Designing a minibinder for a DUF1835 domain-containing protein from Enterobacter hormaechei

Target sequence: MKKIRHVCQAGTAAERVHALTGGDVLAIADDASVGPLHDIDLPVPRLRAAFWEAVFNGDPDMAGMDWHRELGQIRYQLSILLREGDEIVIWAGHHPTEQLLRRRIHGWLQDISTPVYEVQCSTG

Starting binder sequence: QSLGRVPLKKRTRKSQIAFIKRFIKVKPQYKDFSEEEIEKFAKKQAKIAKKRGGTFDQSALNHPN

Folding the sequences together gives this model.
Amino acid sequence: MKKIRHVCQAGTAAERVHALTGGDVLAIADDASVGPLHDIDLPVPRLRAAFWEAVFNGDPDMAGMDWHRELGQIRYQLSILLREGDEIVIWAGHHPTEQLLRRRIHGWLQDISTPVYEVQCSTG
Amino acid sequence: QSLGRVPLKKRTRKSQIAFIKRFIKVKPQYKDFSEEEIEKFAKKQAKIAKKRGGTFDQSALNHPN
Repeated sequence: MKKIRHVCQAGTAAERVHALTGGDVLAIADDASVGPLHDIDLPVPRLRAAFWEAVFNGDPDMAGMDWHRELGQIRYQLSILLREGDEIVIWAGHHPTEQLLRRRIHGWLQDISTPVYEVQCSTG
Repeated sequence: QSLGRVPLKKRTRKSQIAFIKRFIKVKPQYKDFSEEEIEKFAKKQAKIAKKRGGTFDQSALNHPN
């Protein structure tokens, strides 16, 4: 049986995709419309980690957060989905955050043979 | 474990709102929001997160309505 893997923005978009497909969805929350982007796709995104650390400076519930690990988990989770899927479907709406995510995912997938499809969402 | 999916269950209401405001303040679509608009929107998002089991979802900030 063909295994289809779904990827989209975390939150309401991911809930909608799960409801429509009945399947597991890789939900990505890092918003590429904010903060430094040039190291966002590196295995150790030091500048982007520093950006998020600064955003939450002074929040005691975020003290001790390992931002390198949090950001690195996105790439790791995608690599697992690529090994397990026969097709990948990227769901994106018109919002700049989702369009930036779409382009980021294509960059990660540029060298794979797995078929990649897009669904353009009307609301977002 | 995601930046946009952070458990809020163990925070006070004030801490939840302050956390959400930090996201609102960095998003370019809200650059023109007044402090009152930011506060109101963060309170709304905290209420929604409570109804969803205490998890805040930053993608909700893509749709301010």

All structures and changes in binding described here are computed predictions, and none has been checked by measurement.

Variant 1. Q: With the starting binder as the reference, what does F to L at position 23, in its first helix, do? A: Computed binding goes up. Like F23, L23 rests against the target's W52 and F56, while binder Q58 loses its hydrogen bond to the backbone of target A29. The smaller, more flexible leucine may fit this aromatic patch more easily, though the contacts alone do not explain the gain. This variant becomes the reference.

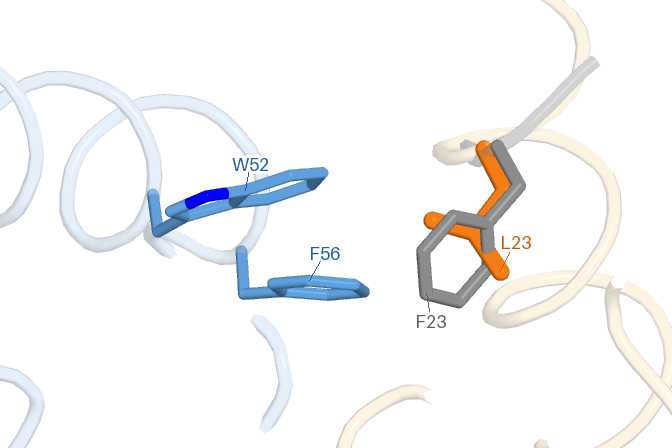
F to L at position 23 beside target W52 and F56, with the old side chain gray, the new one orange and the target's residues blue. The close-ups each come from a single predicted structure, whose polar contacts are dashed; the text counts only contacts that most of the models share.

Variant 2. Q: What happens with K to Y at position 27, D to S at 57 and N to R at 62? A: The modelled interaction gets much weaker, and no reliable bound arrangement emerges. In the reference, binder K27 forms a salt bridge with target D31, binder D57 hydrogen-bonds to target T12, and binder N62 lies against target H95. The mutations disturb all these polar sites together, so the blame cannot be divided. The reference stays.

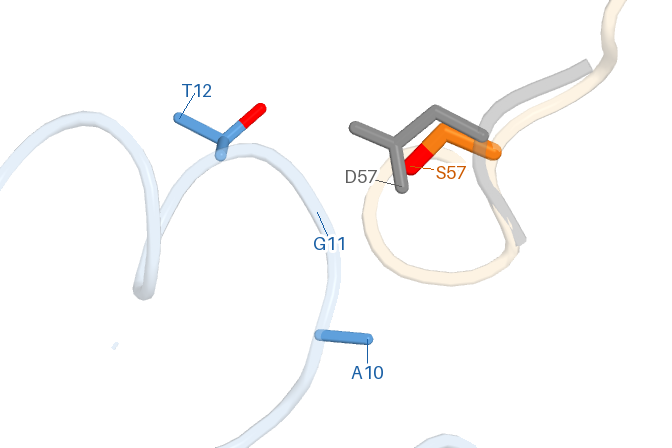
D to S at position 57, overlaid on the reference pose, with target A10, G11 and T12.

Variant 3. Q: How does A to N at position 60, in the binder's third helix, fare? A: It is predicted to be harmless, with no real gain either. Neither alanine nor asparagine keeps a steady contact with the target, which probably explains why the added amide matters so little. The mutation is not kept.

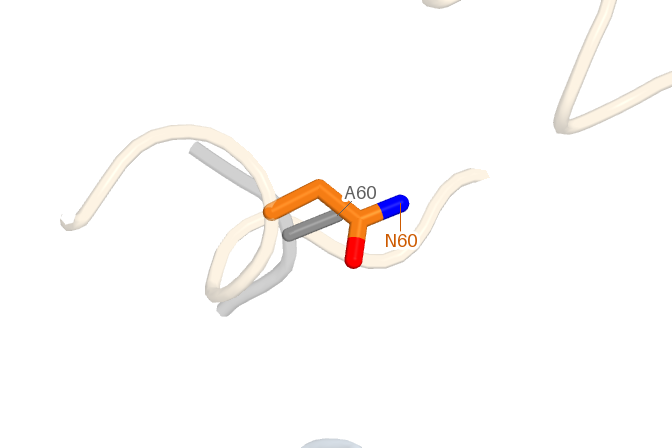
A to N at position 60, with no target residue near enough to be drawn.

Variant 4. Q: What follows from Q to Y at position 1, F to Q at 19 and D to L at 57? A: Computed binding goes down sharply, and the binder cannot be placed with confidence. Binder Q1 only grazes target E70 in the reference, so the other mutations are likelier causes. Glutamine puts a polar group where F19 meets the target's hydrophobic F56 and M62, and leucine cannot make the side-chain hydrogen bonds available to aspartate near target T12. None is kept.

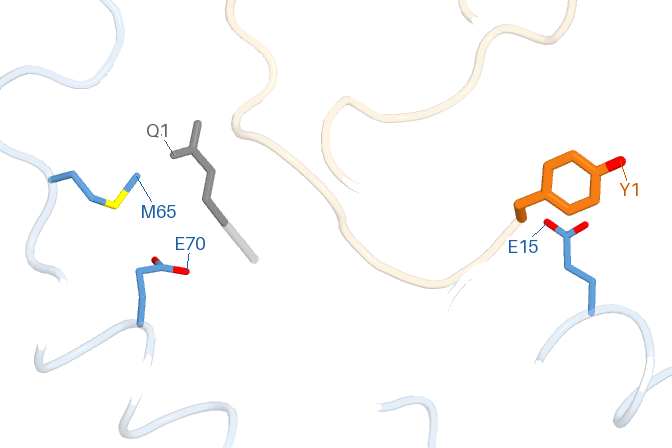
Q to Y at position 1, overlaid on the reference pose, with target E15, M65 and E70.

Variant 5. Q: What is the effect of S to Y at position 2, in the binder's N-terminal loop? A: The modelled interaction stays about the same. S2 hardly reaches target E70, whereas Y2 lies against target M62 and M65, and binder Q1 gains a hydrogen bond to the backbone of target A27. Methionines are good partners for an aromatic ring, yet these extra contacts bring no clear benefit. The reference is unchanged.

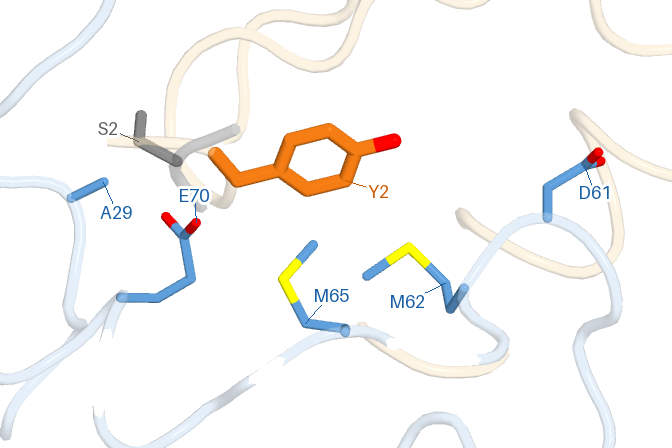
S to Y at position 2, with target M62, M65 and E70 among the residues drawn.

Variant 6. Q: What does K to E at position 27, in the loop after the binder's first helix, do? A: It is predicted to be very harmful, leaving no dependable model of the complex. K27 pairs with target D31 and touches target V34. Glutamate reverses the charge, which would turn attraction to D31 into repulsion. Because this mutation comes alone, it shows that position 27 is sensitive, and the lysine stays.

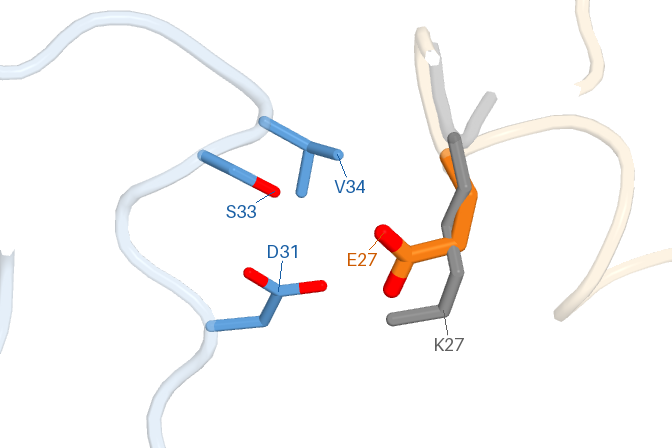
K to E at position 27, overlaid on the reference pose, with target D31, S33 and V34.

Variant 7. Q: How do F to L at position 41, R to K at 52 and N to D at 62 fare together? A: Computed binding goes down by a wide margin. Position 41, in the binder's second helix, has no steady target contact before or after, and K52 loses the salt bridge that R52 makes with target E15. Binder D62 still touches target H95 but loses the backbone hydrogen bond and brings a negative charge near target D31. That repulsion is a plausible cause, though it is not isolated. The set is dropped.

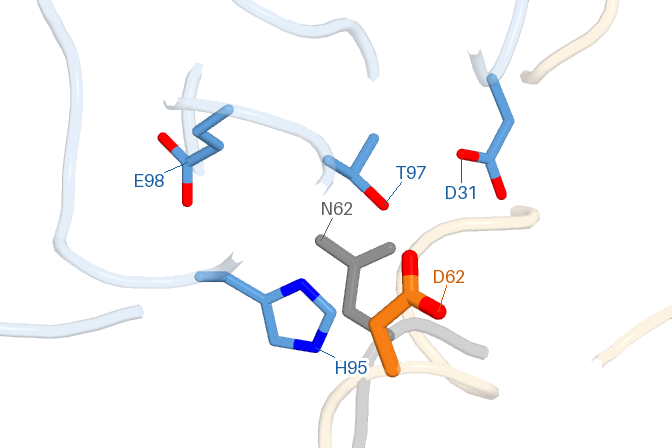
N to D at position 62, with target D31, H95, T97 and E98.

Variant 8. Q: What about G to A at position 4, K to H at 27 and N to D at 62? A: The modelled interaction gets far weaker, with no trustworthy placement of the binder. G4 only brushes target A29 in the reference, though alanine could restrict its loop. Histidine is shorter than lysine and mostly uncharged, making it a poor substitute opposite target D31, and binder D62 again adds acid to an acidic neighborhood. Any of these could contribute, and none is kept.

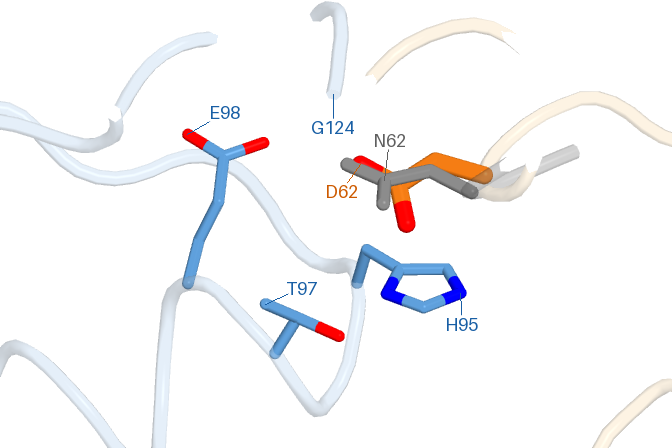
N to D at position 62, overlaid on the reference pose, with target H95, T97 and E98.

Variant 9. Q: What comes of P to D at position 7, F to V at 19 and R to K at 52? A: Computed binding goes up strongly. Position 7, in the binder's first strand, has no steady target contact either way, and K52 again gives up the salt bridge to target E15, so that pair appears dispensable. V19, in the first helix, keeps target F56 but touches target D59 in place of M62. Binder Q1 and V6 now reach M62, and the backbone of binder L3 hydrogen-bonds to target E70. Meanwhile binder S15, L23 and K27 lose contact with target D61, W52 and V34, respectively. The smaller valine may make room for the N-terminal segment, but no single mutation can be credited. This variant becomes the reference.

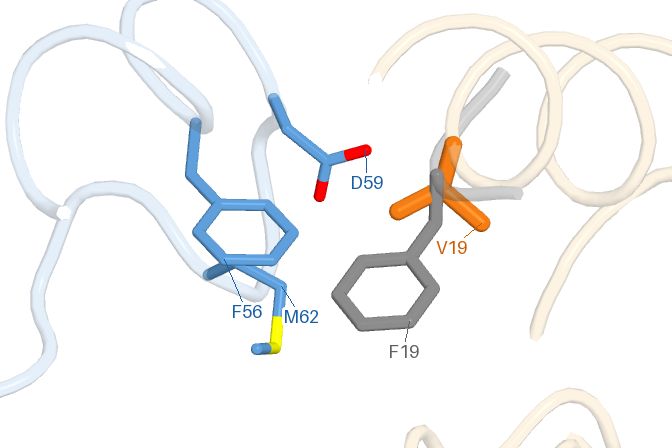
F to V at position 19, with target F56, D59 and M62.

Variant 10. Q: What do G to R at position 4, V to K at 26 and S to G at 59 do? A: Together they are predicted to be very harmful, and the binder finds no convincing position. Lysine puts a charge where binder V26 meets the hydrophobic target V55. Arginine adds bulk near target A29, and glycine may loosen the third helix, where binder S59 hydrogen-bonds to the backbone of target T12. These effects cannot be separated, and the reference stands.

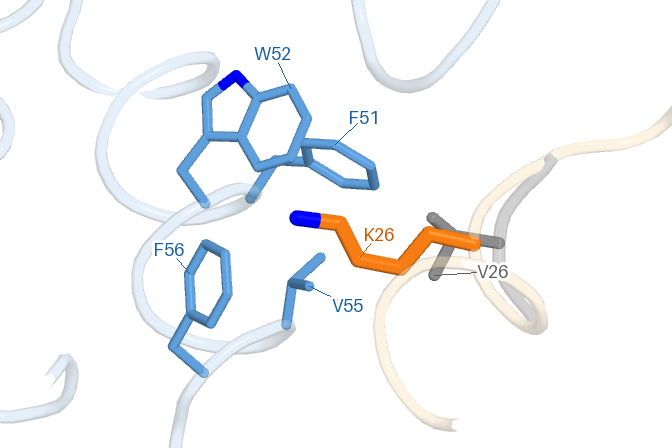
V to K at position 26, overlaid on the reference pose, with target F51, W52, V55 and F56.

Variant 11. Q: What is the result of L to T at position 3, R to Y at 11 and H to T at 63? A: The modelled interaction gets much weaker, and the bound arrangement is uncertain. All are binder loop positions that touch the target: L3 nestles against D30, W52 and W67, R11 forms salt bridges with D59 and D61, and H63 rests on H95 and G124. Threonine offers less surface to pack with and tyrosine has no positive charge, so several losses may add up. None is carried forward.

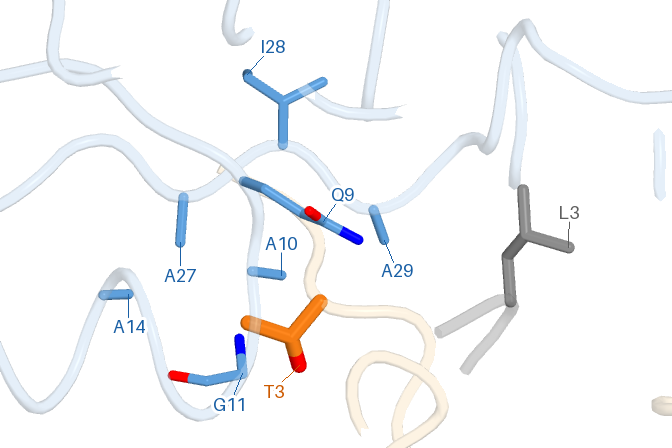
L to T at position 3, overlaid on the reference pose, with target Q9, A10, G11 and A29 among the residues drawn.

Variant 12. Q: How does the binder respond to L to R at position 3, V to I at 19 and K to Y at 27? A: Computed binding goes down steeply. R3 gains a salt bridge with target E70 and keeps W67, but loses D30 and W52, while binder Q1 and V6 leave target M62. I19 touches the same residues as valine, and Y27 trades the salt bridge with target D31 for a hydrogen bond and packing. The new contacts apparently cannot repay the lost hydrophobic fit and charge pairing. The variant is set aside.

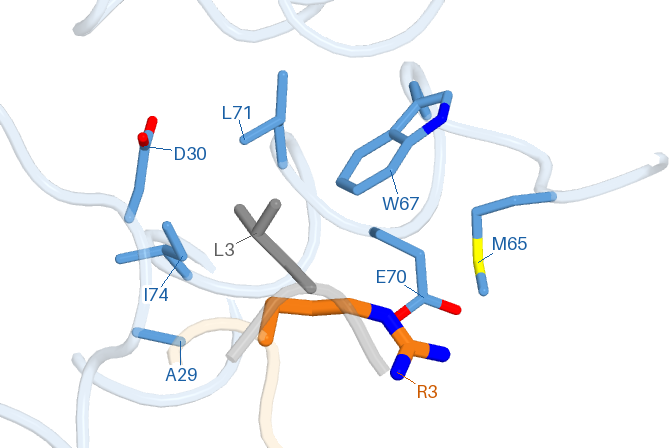
L to R at position 3, with target D30, W67 and E70 among the residues drawn.

Variant 13. Q: What does Q to E at position 1 do? A: It is predicted to be harmful. E1 still lies against target M62, but binder V6 loses its contact there, and binder S59 exchanges its hydrogen bond to target T12 for a contact with target Q9. An extra negative charge may be unwelcome near target D61, although no direct repulsion is seen. Glutamine stays.

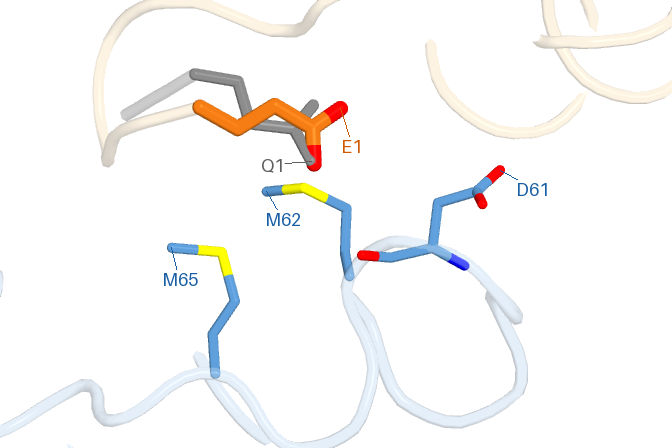
Q to E at position 1, with target D61, M62 and M65.

Variant 14. Q: What happens with L to E at position 3? A: The modelled interaction gets much weaker. E3 sits among target W52, F56 and W67, with its charge close to the like charge of target D30, and the backbone hydrogen bond to target E70 is gone. Taken with variant 12, this suggests that the aromatic site prefers a hydrophobic side chain to a charge of either sign. Leucine is retained.

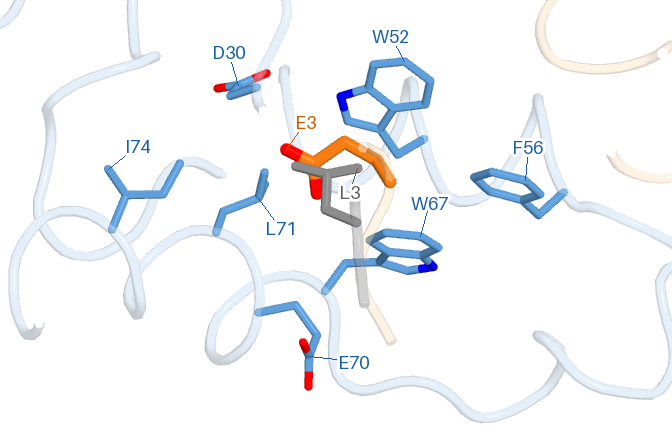
L to E at position 3, with target D30, W52, F56 and W67 among the residues drawn.

Variant 15. Q: How does V to A at position 19 fare? A: Computed binding goes down. V19 sits against target F56 and D59, which A19 scarcely reaches. Binder R22, L23 and V26 gain contacts with target V55, W52 and F51, respectively, while binder S59 loses its hydrogen bond to target T12. Alanine is probably too small to fill the space, so valine stays.

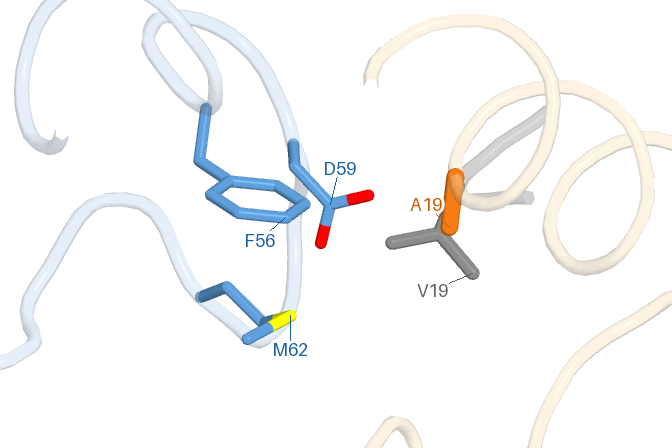
V to A at position 19, with target F56, D59 and M62.

Variant 16. Q: What is the effect of V to A at position 26, in the binder's first helix? A: It is predicted to be very harmful, and no well-defined complex results. V26 lies against target V55, and alanine removes the methyl groups that would make much of that contact. So large a change from so small a mutation suggests an important hydrophobic anchor. The reference keeps V26.

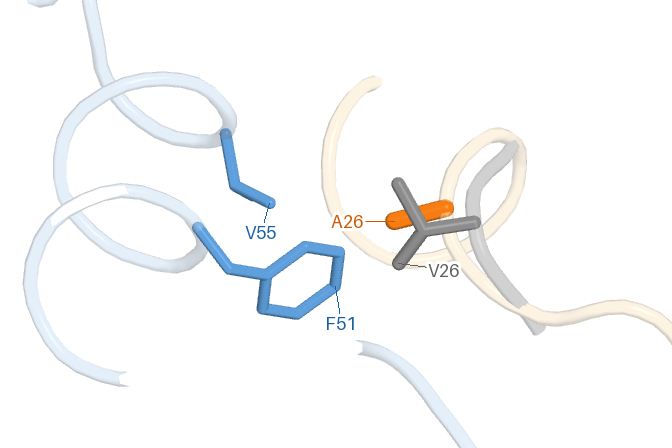
V to A at position 26, overlaid on the reference pose, with target F51 and V55.

Variant 17. Q: What follows from R to Y at position 11, L to F at 23 and S to L at 59? A: The modelled interaction gets far weaker, with no secure placement of the binder. Tyrosine cannot keep the salt bridges to target D59 and D61, F23 undoes the helpful mutation of variant 1 beside target F56, and leucine replaces a small polar residue next to target T12. The share of each is unknown, and all are dropped.

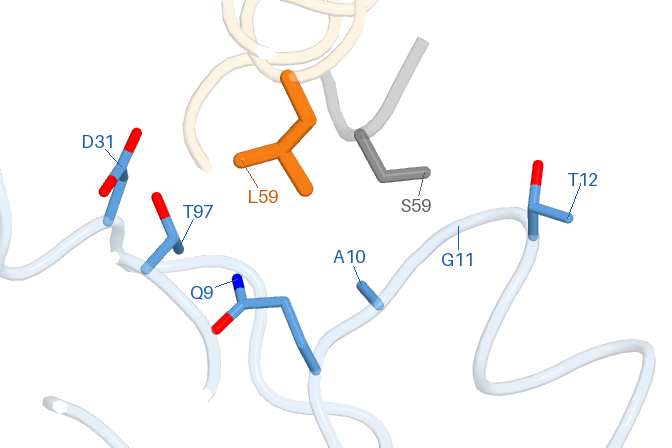
S to L at position 59, with target Q9, G11 and T12 among the residues drawn.

Variant 18. Q: What do L to E at position 3, K to N at 27 and S to F at 59 do together? A: Computed binding goes down greatly, and the model gives no dependable pose. E3 is already very costly alone in variant 14. Asparagine also removes the charge facing target D31, and phenylalanine may crowd target T12, but neither effect is isolated. The reference is unchanged.

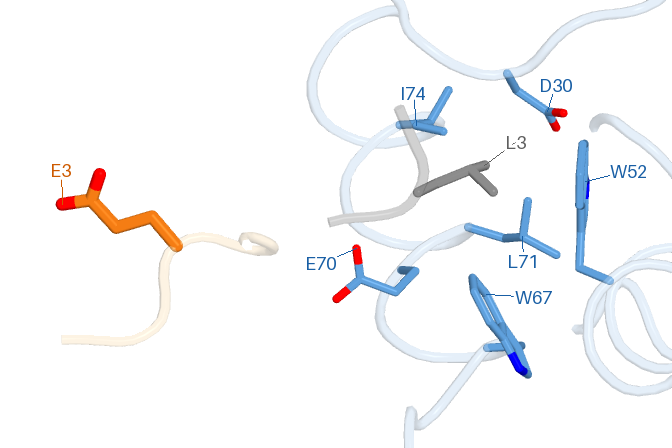
L to E at position 3, overlaid on the reference pose, with target D30, W52, W67 and E70 among the residues drawn.

Variant 19. Q: What does Q to S at position 29, in the loop after the binder's first helix, do? A: The mutation is predicted to be harmful. Q29 just brushes target H95, and S29 has no steady target contact. Binder P28 gains a contact with target V34, but binder L3 and S59 lose their hydrogen bonds to target E70 and T12. The local contacts explain little, and a small shift of the whole binder may be responsible. Glutamine stays.

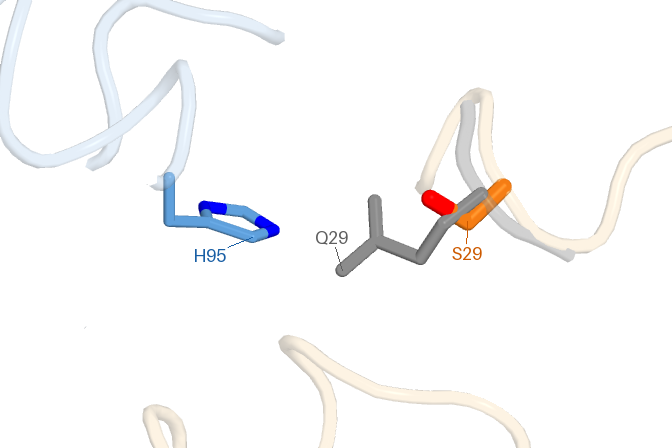
Q to S at position 29, with target H95.

The best design overall is variant 9, which carries P to D at position 7, F to V at 19, F to L at 23 and R to K at 52. Its computed binding is far stronger than that of the starting binder, and its interface is predicted with confidence.

Final binder sequence: QSLGRVDLKKRTRKSQIAVIKRLIKVKPQYKDFSEEEIEKFAKKQAKIAKKKGGTFDQSALNHPN

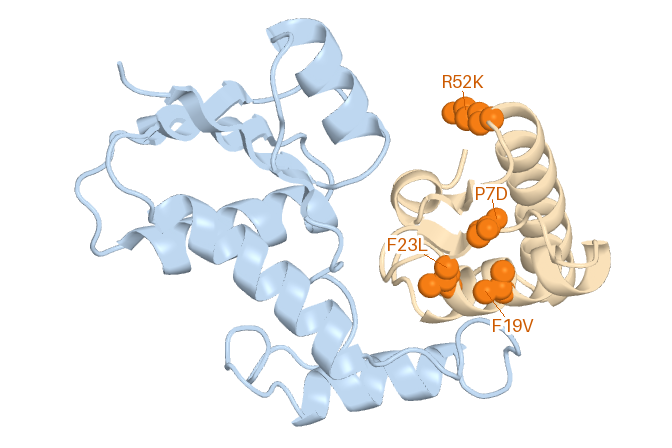
The whole final complex, with the target pale blue, the binder pale orange and the side chains that differ from the start shown as orange spheres.

What does this target want from a binder? The predictions favor medium-sized aliphatic side chains on its hydrophobic patch: binder L3 against target W52 and W67, V19 and L23 against target F56, and V26 against target V55. Leucine does better than phenylalanine at 23, while alanine appears too small at 19 and 26. Binder Q1 and V6 extend this surface onto target M62.

Around that patch, the predictions favor positive charges facing the target's aspartates, with binder K27 opposite D31 and binder R11 opposite D59 and D61. Binder R22 adds hydrogen bonds to the backbone of target V55 and N57. Toward the C-terminus, polar binder residues complete the interface: D57 and S59 bond to the backbone of target G11 and T12, N62 bonds to target Q9 and H95, and H63 rests on H95. The evidence for R11 and these C-terminal residues comes only from combined mutations, and R22 is never varied.

The predictions argue against a charge at binder position 3, against acidic residues at 1, 27 and probably 62, and against shortening V19, V26 or Q29. The salt bridge from position 52 appears expendable, and added contacts, such as those of tyrosine at position 2, do not by themselves make the modelled interaction stronger.